The starting design is a 68-residue minibinder built from β-strands and two helices, and the model finds no dependable way to seat it on its target, a DUF222 domain-containing protein from Nocardia mangyaensis. All structures and binding effects here are computed, not measured.

Target sequence: MLRSAPEQHAATVAGQLRLGSGFATAERPDIIERLSSLDNALAAFLSDAVELELSMKDRDRPGQATTLQCWLTGWPRLVSTSSHQALTASLVEVRDDLRRQLDDVKSRNAPQRNRQTL

Starting design: DRRDVSGYLEYDERRERYSLRLEINGVYFEVRFGSVRDLYYFFDNFKDYFEDEEEALYYMEEFKRLLQ

In silico complex, binder last:
Amino acid sequence: MLRSAPEQHAATVAGQLRLGSGFATAERPDIIERLSSLDNALAAFLSDAVELELSMKDRDRPGQATTLQCWLTGWPRLVSTSSHQALTASLVEVRDDLRRQLDDVKSRNAPQRNRQTL
Amino acid sequence: DRRDVSGYLEYDERRERYSLRLEINGVYFEVRFGSVRDLYYFFDNFKDYFEDEEEALYYMEEFKRLLQ
């Protein structure tokens, strides 16, 4: 059977993450693990509504910058950037910043908001 | 009272998604969506980024034309 009922999957780092410039494919498992605490913040969203991209410019050079981008369907792109030279510290920083932004998105969707004020 | 809005709409064939890039009064947005309904969702959720509700409605109507 080529078709089954649609699966309703919560978004996860492992399912949504793309590695952009600055990272090798072989690094993916370690990066997923280091970002995995984002899974809690992503759980409110379906997997087909979330895109993640991690990139780094000037890796191991003075201008090194790590950028984590997140697209939620229908929301402005969320962006977190770190200038930390240590890879682990830069990943922690962009992870925590994106978690905060995702939490803000969820609070804006609280059921009590009046969507008829226009 | 000056409104400073620029933007463009792009369709990504590979992802089967529209990407709308906006600059509204110096604030930059990038939104990905699959249908006009997703765009309404964006404006409904971000009307607070506009000066008032009349401004939000104005830009919602302008961007609806881009999708038709």

Each mutant is made from, and compared with, the parent sequence, meaning the best design so far. Replacements are always in the binder.

Q: Val31, in the third strand, has no established target contact. Hypothetically, would V31G make this binder worse at binding or better?

A: Worse, by prediction. The mutant has no reliable placement either. Valine favors a strand, whereas glycine is flexible and lacks a side chain, so the replacement may loosen the sheet.

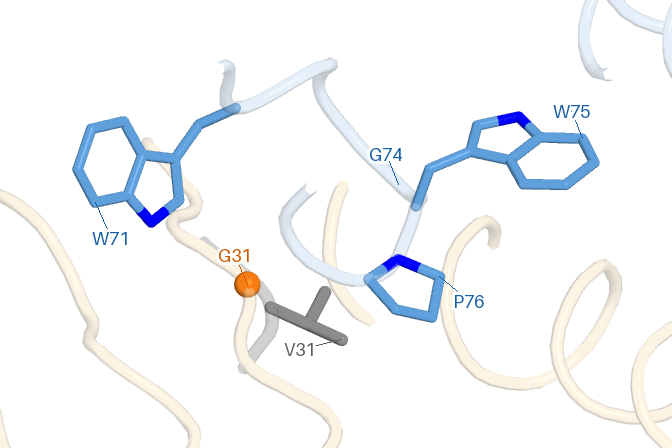
V31G near target Trp71, Gly74, Trp75 and Pro76, with the old side chain gray, the new one orange and target residues blue. Here and below, any dashes link polar atoms that lie close in one sampled model; some don't hold up in repeat predictions, and the text doesn't count them.

Q: Arg32 lies in the third strand, and Tyr41 and Asn45 in the first helix, all without known partners. After R32Y, Y41H and N45T, is the binder predicted to bind more or less avidly?

A: Less avidly, it seems. Docking stays uncertain. The mutant loses a positive charge and alters two helix side chains, and their effects cannot be separated.

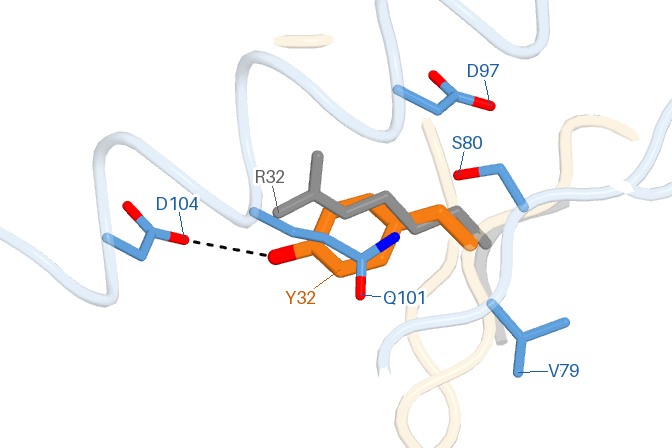
R32Y, with the old binder laid onto the new pose, near target Val79, Ser80, Asp97, Gln101 and Asp104.

Q: Phe33 in the third strand and Asn45 and Phe46 in the first helix have no dependable contacts. What is the predicted effect of F33Y, N45W and F46K on binding?

A: Negative. No clear interface forms. Swapping a hydrophobic ring for lysine could be costly, but so could the added bulk at the other positions.

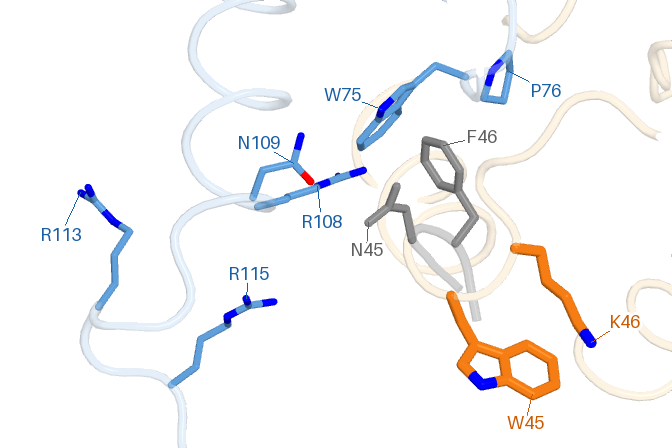
N45W and F46K near target Trp75, Pro76, Arg108 and Asn109.

Q: Arg17 in the second strand, Phe42 in the first helix and Glu53 in the second helix lack defined partners. Do R17E, F42L and E53F weaken or strengthen predicted binding?

A: They weaken it in the model. A charge is reversed, a ring is lost and an acid becomes hydrophobic. With the placement unresolved, contacts cannot say which matters.

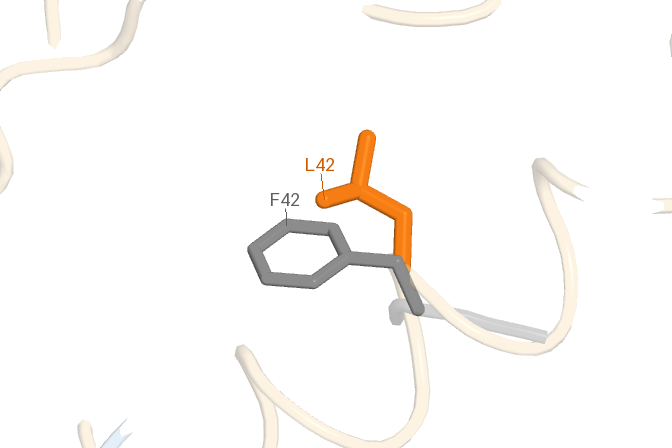
F42L, with the old binder laid onto the new pose and no target residue close enough to draw.

Q: Glu30 in the third strand and Lys47 in the first helix have no settled contacts. Is predicted binding lower or higher after E30D and K47G?

A: Neither; it is computed to be essentially the same. Aspartate keeps the negative charge on a shorter side chain. The binder still has no definite seat, and the parent sequence stays.

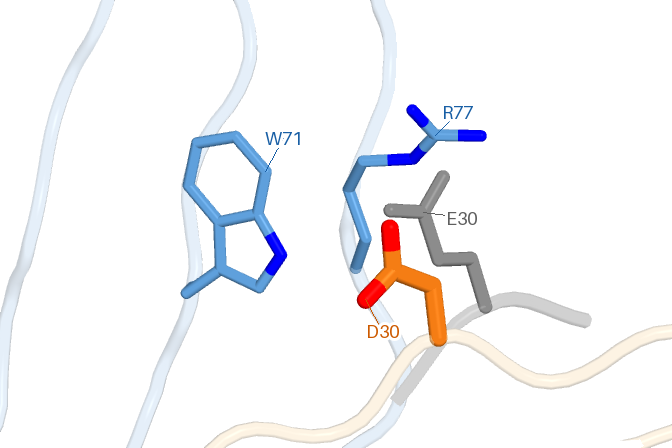
E30D beside target Trp71 and Arg77.

Q: Asn45 and Glu53, one in each helix, have no assigned partners. Hypothetically, would N45L and E53K make binding worse or better?

A: Worse, the model says. One replacement adds hydrophobic surface and the other reverses a charge. No trustworthy complex emerges to explain the loss.

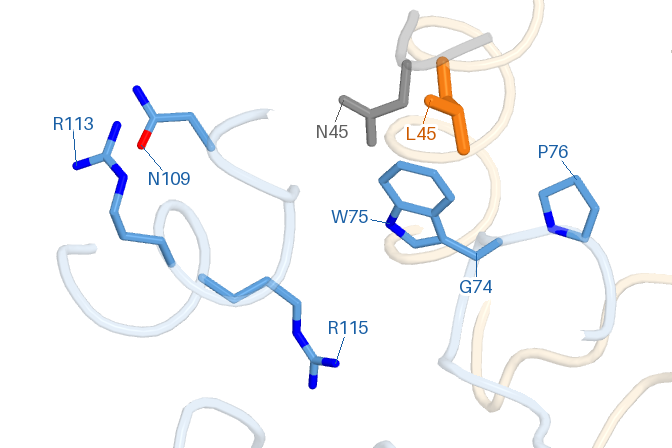
N45L near target Gly74, Trp75, Pro76 and Asn109.

Q: Phe46, in the first helix, has no confirmed contact. After F46E alone, is the binder expected to bind more or less avidly?

A: Less avidly, by the calculation, and its position remains uncertain. Lysine here was also part of a losing mutant, which suggests that this site prefers a hydrophobic side chain to either charge.

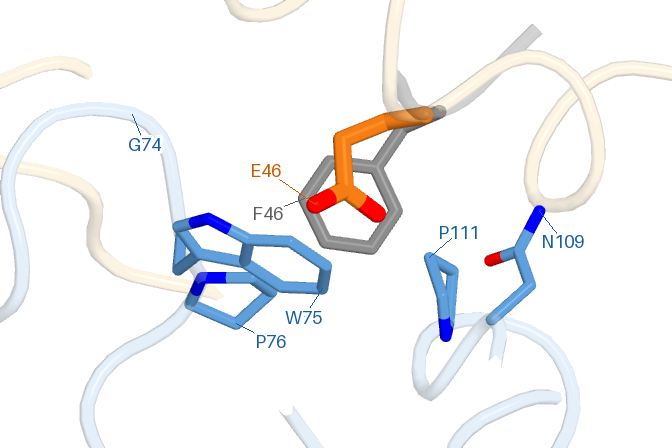
F46E, with the old binder laid onto the new pose, near target Gly74, Trp75, Pro76 and Asn109.

Q: Arg15 sits in a loop, with no firm partner. What is the predicted effect of R15K?

A: Neutral. Lysine preserves the positive charge, which may be why little changes. Docking is still unresolved, and the replacement is not kept.

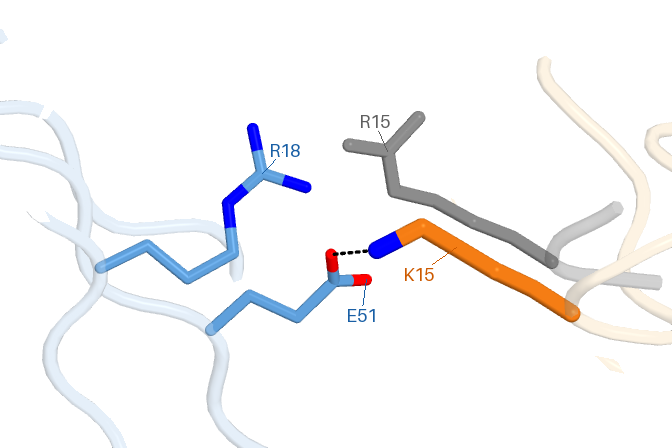
R15K near target Arg18 and Glu51.

Q: Strand residue Arg32 and helix residue Asn45 have no secure contacts. Does pairing R32Y with N45T weaken or strengthen modelled binding?

A: It weakens it, again without a credible placement. The earlier mutant containing this pair therefore did not need Y41H to lose ground in the prediction.

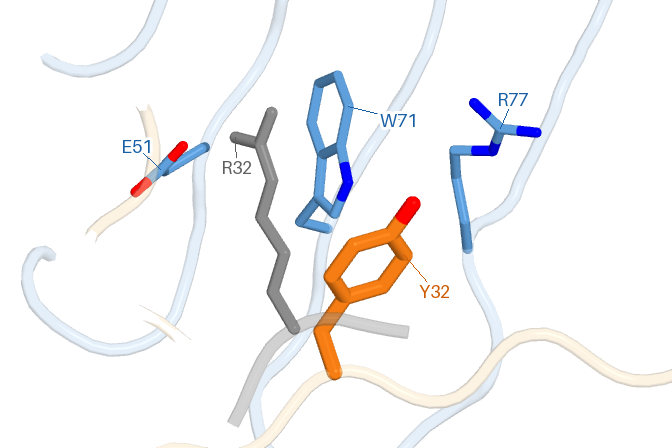
R32Y near target Glu51, Trp71 and Arg77.

Q: Helix residue Tyr41, like Arg32, has no known partner. Is predicted binding lower or higher after R32Y and Y41F?

A: Lower, in the model, with no defined interface. Phenylalanine removes only a hydroxyl. R32Y is common to three losing mutants and is the natural suspect, though it has not been tested alone.

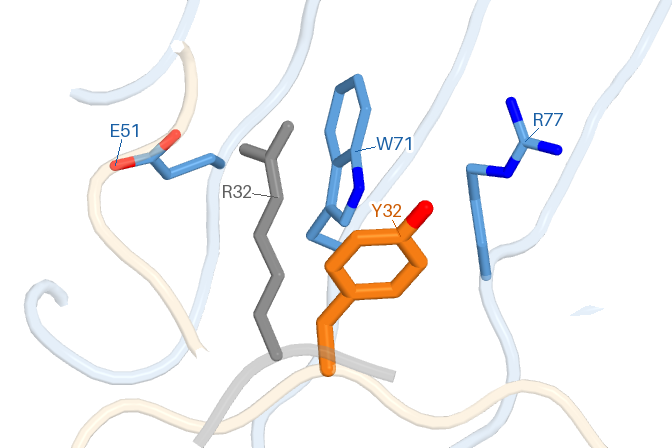
R32Y beside target Glu51, Trp71 and Arg77.

Q: Tyr28 in the third strand and Tyr49 in the first helix have no reliable contacts. Hypothetically, would Y28D and Y49F make binding worse or better?

A: Neither better nor worse, as predicted. The ring at 28 and the hydroxyl at 49 appear dispensable, though an uncertain complex is weak evidence. The parent sequence is retained.

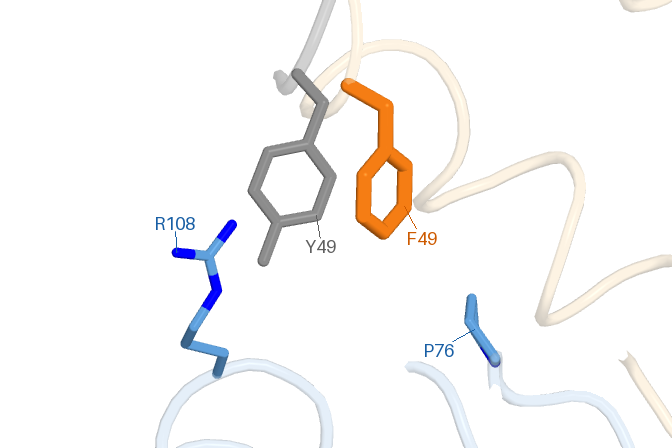
Y49F near target Pro76 and Arg108.

Q: Phe29 and Arg32 in the third strand and Tyr41 in the first helix lack established partners. After F29Q, R32L and Y41R, is predicted binding more or less avid?

A: Less avid, it seems, and the binder remains unplaced. Removing Arg32 again accompanies a loss, but two aromatic rings disappear with it, so the cause is unclear.

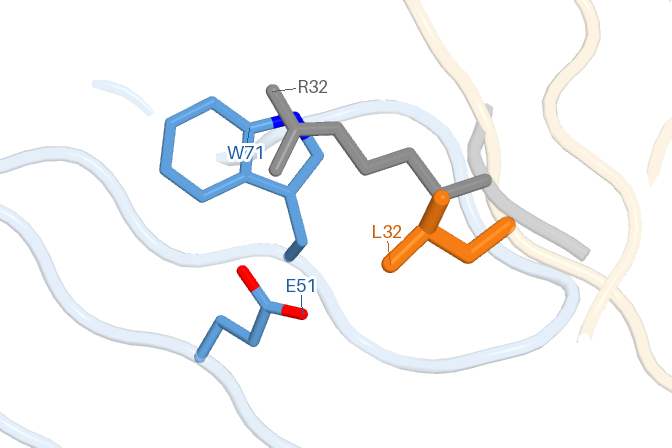
R32L near target Glu51 and Trp71.

Q: Gly34, in the loop after the third strand, and Asn45, in the first helix, have no definite contacts. What is the predicted effect of G34Y and N45I?

A: Positive. The binder now takes up a well-defined position. Tyr34 hydrogen-bonds to the backbone of target Asp48 and rests against target Thr73, while Ile45 lies against target Trp75 and Pro76. Tyrosine offers a ring and a hydroxyl where glycine had neither, which plausibly anchors the loop, although this mutant cannot divide the credit. Both replacements enter the parent sequence.

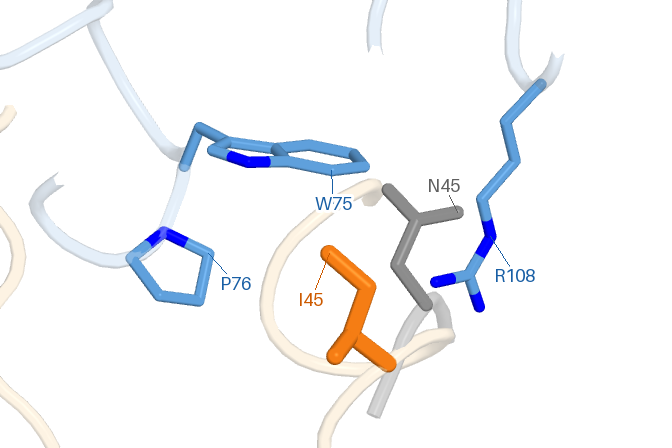
N45I, with the old binder laid onto the new pose, near target Trp75, Pro76 and Arg108.

Q: Arg17, in the second strand, now leans on target Glu51 and forms a salt bridge with it. Does R17K weaken or strengthen predicted binding?

A: It weakens it in the model. Lys17 leaves Glu51 and hydrogen-bonds to target Thr73 and the backbone of target Asp48, and the binder shifts. Its Val31 gains contact with Pro76 and its Tyr34 a hydrogen bond to Asp48, but its Asp38 loses Thr73 and its Tyr41 loses Trp75 and Asn109. In this background, the new contacts apparently do not repay the lost salt bridge and helix packing. The parent sequence keeps arginine.

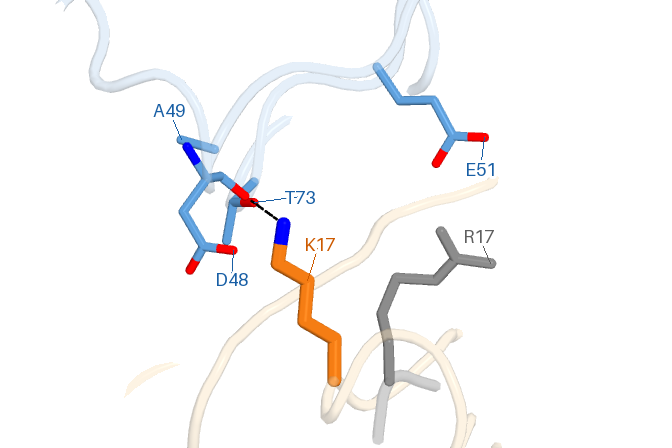
R17K among target Asp48, Ala49, Glu51 and Thr73.

Q: Arg17 pairs with target Glu51, and Ile45 touches target Trp75 and Pro76. Strand residue Glu30 lies against target Trp71 and Arg77, with a hydrogen bond to the first and both a salt bridge and a backbone hydrogen bond to the second. Is predicted binding lower or higher after R17K, E30D and I45N?

A: Far higher, by prediction. This time Lys17 keeps the packing and salt bridge with Glu51, and Asp30 preserves the interactions of the glutamate. The restored Asn45 touches only Trp75, while binder Phe46 gains Trp75 and Pro76, and binder Tyr41 trades target Asn109 for Gly74.

A shorter acid and a less bulky residue at 45 may let the helix settle against the target loop, but neither is isolated. Lysine at 17 evidently depends on its context, and the interface holds without Ile45. All three replacements are carried forward.

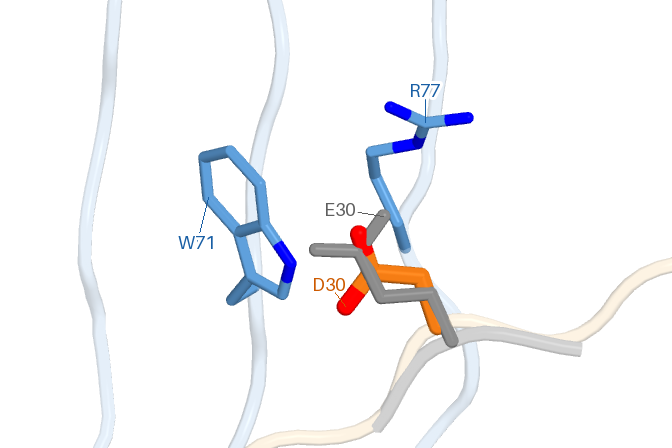
E30D beside target Trp71 and Arg77.

Q: Leu67, near the end of the second helix, makes no lasting contact with the target. Hypothetically, would L67M make binding worse or better?

A: Far better, the model predicts. Met67 makes no lasting contact either, and Lys17 loses its packing on target Glu51 while keeping the salt bridge. These contacts do not explain the gain. Flexible methionine might suit the binder's own packing, but that is conjecture. It joins the parent sequence.

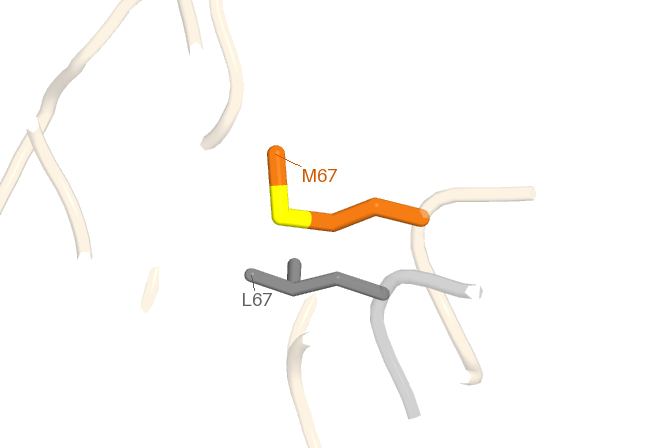
L67M, with no target residue close enough to draw.

Q: Loop residues Arg14 and Arg15 both lie near the like charge of target Arg18, and Arg15 forms a salt bridge with target Glu51. Phe42, in the first helix, rests on target Pro76. After R14N, R15Y and F42Y, is the binder expected to bind more or less avidly?

A: Much less avidly, it seems, and the model can no longer place it reliably. Any relief of repulsion may be outweighed by losing the Arg15 salt bridge or by bringing a hydroxyl into the hydrophobic contact at Pro76. The three effects are not separable, and the mutant is discarded.

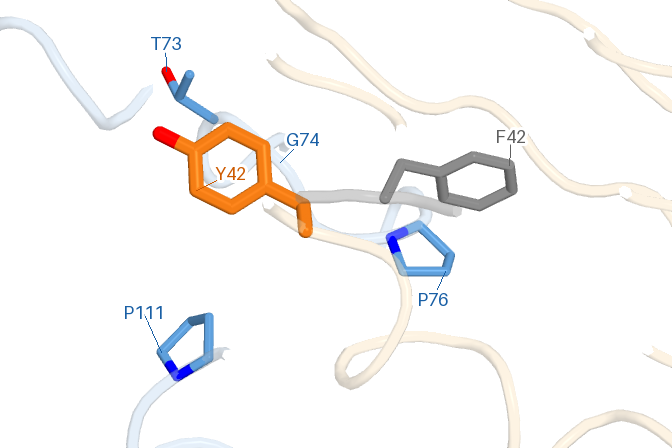
F42Y near target Thr73, Gly74, Pro76 and Pro111.

The best design overall carries R17K, E30D, G34Y and L67M, with the original asparagine at 45. It has a confidently modelled interface and is predicted to bind far better than the starting design.

Final design: DRRDVSGYLEYDERREKYSLRLEINGVYFDVRFYSVRDLYYFFDNFKDYFEDEEEALYYMEEFKRLMQ

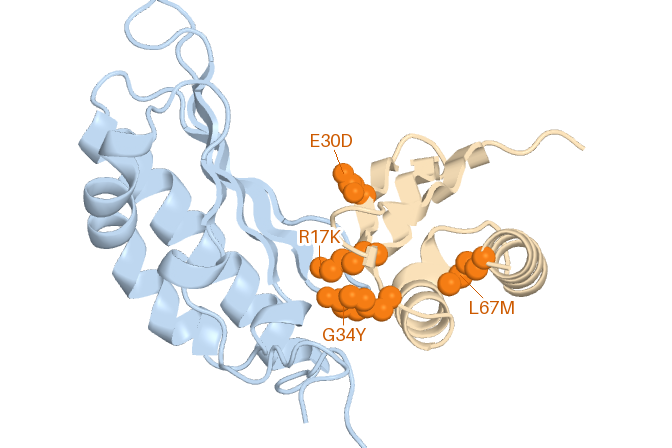
The final complex, with the target pale blue, the binder pale orange and the side chains that differ from the start as orange spheres.

The predictions favor a binder that covers the target loop from Thr73 to Arg77 with a strand and a helix. In the strand, Asp30 and Arg32 make backbone hydrogen bonds with target Arg77 and Gly74. Around target Gly74, Trp75 and Pro76, the model favors hydrophobic and aromatic side chains, supplied by binder Phe29, Val31, Tyr41, Phe42 and Phe46, with Asn45 alongside. Binder Tyr34 extends the interface to target Asp48 and, with binder Asp38, touches Thr73.

Complementary charges flank this patch. A short acid at binder position 30 meets target Arg77 and Trp71, and positive side chains at 15, 17 and 32 meet target Glu51. Methionine at 67 is favored although it lies outside the interface.

The predictions argue against glycine at 31, a charge at 46, and lysine at 17 without the accompanying replacements at 30 and 45. Less certainly, since these changes only came in groups, they discourage removing the positive charges that face Glu51 or replacing Phe42.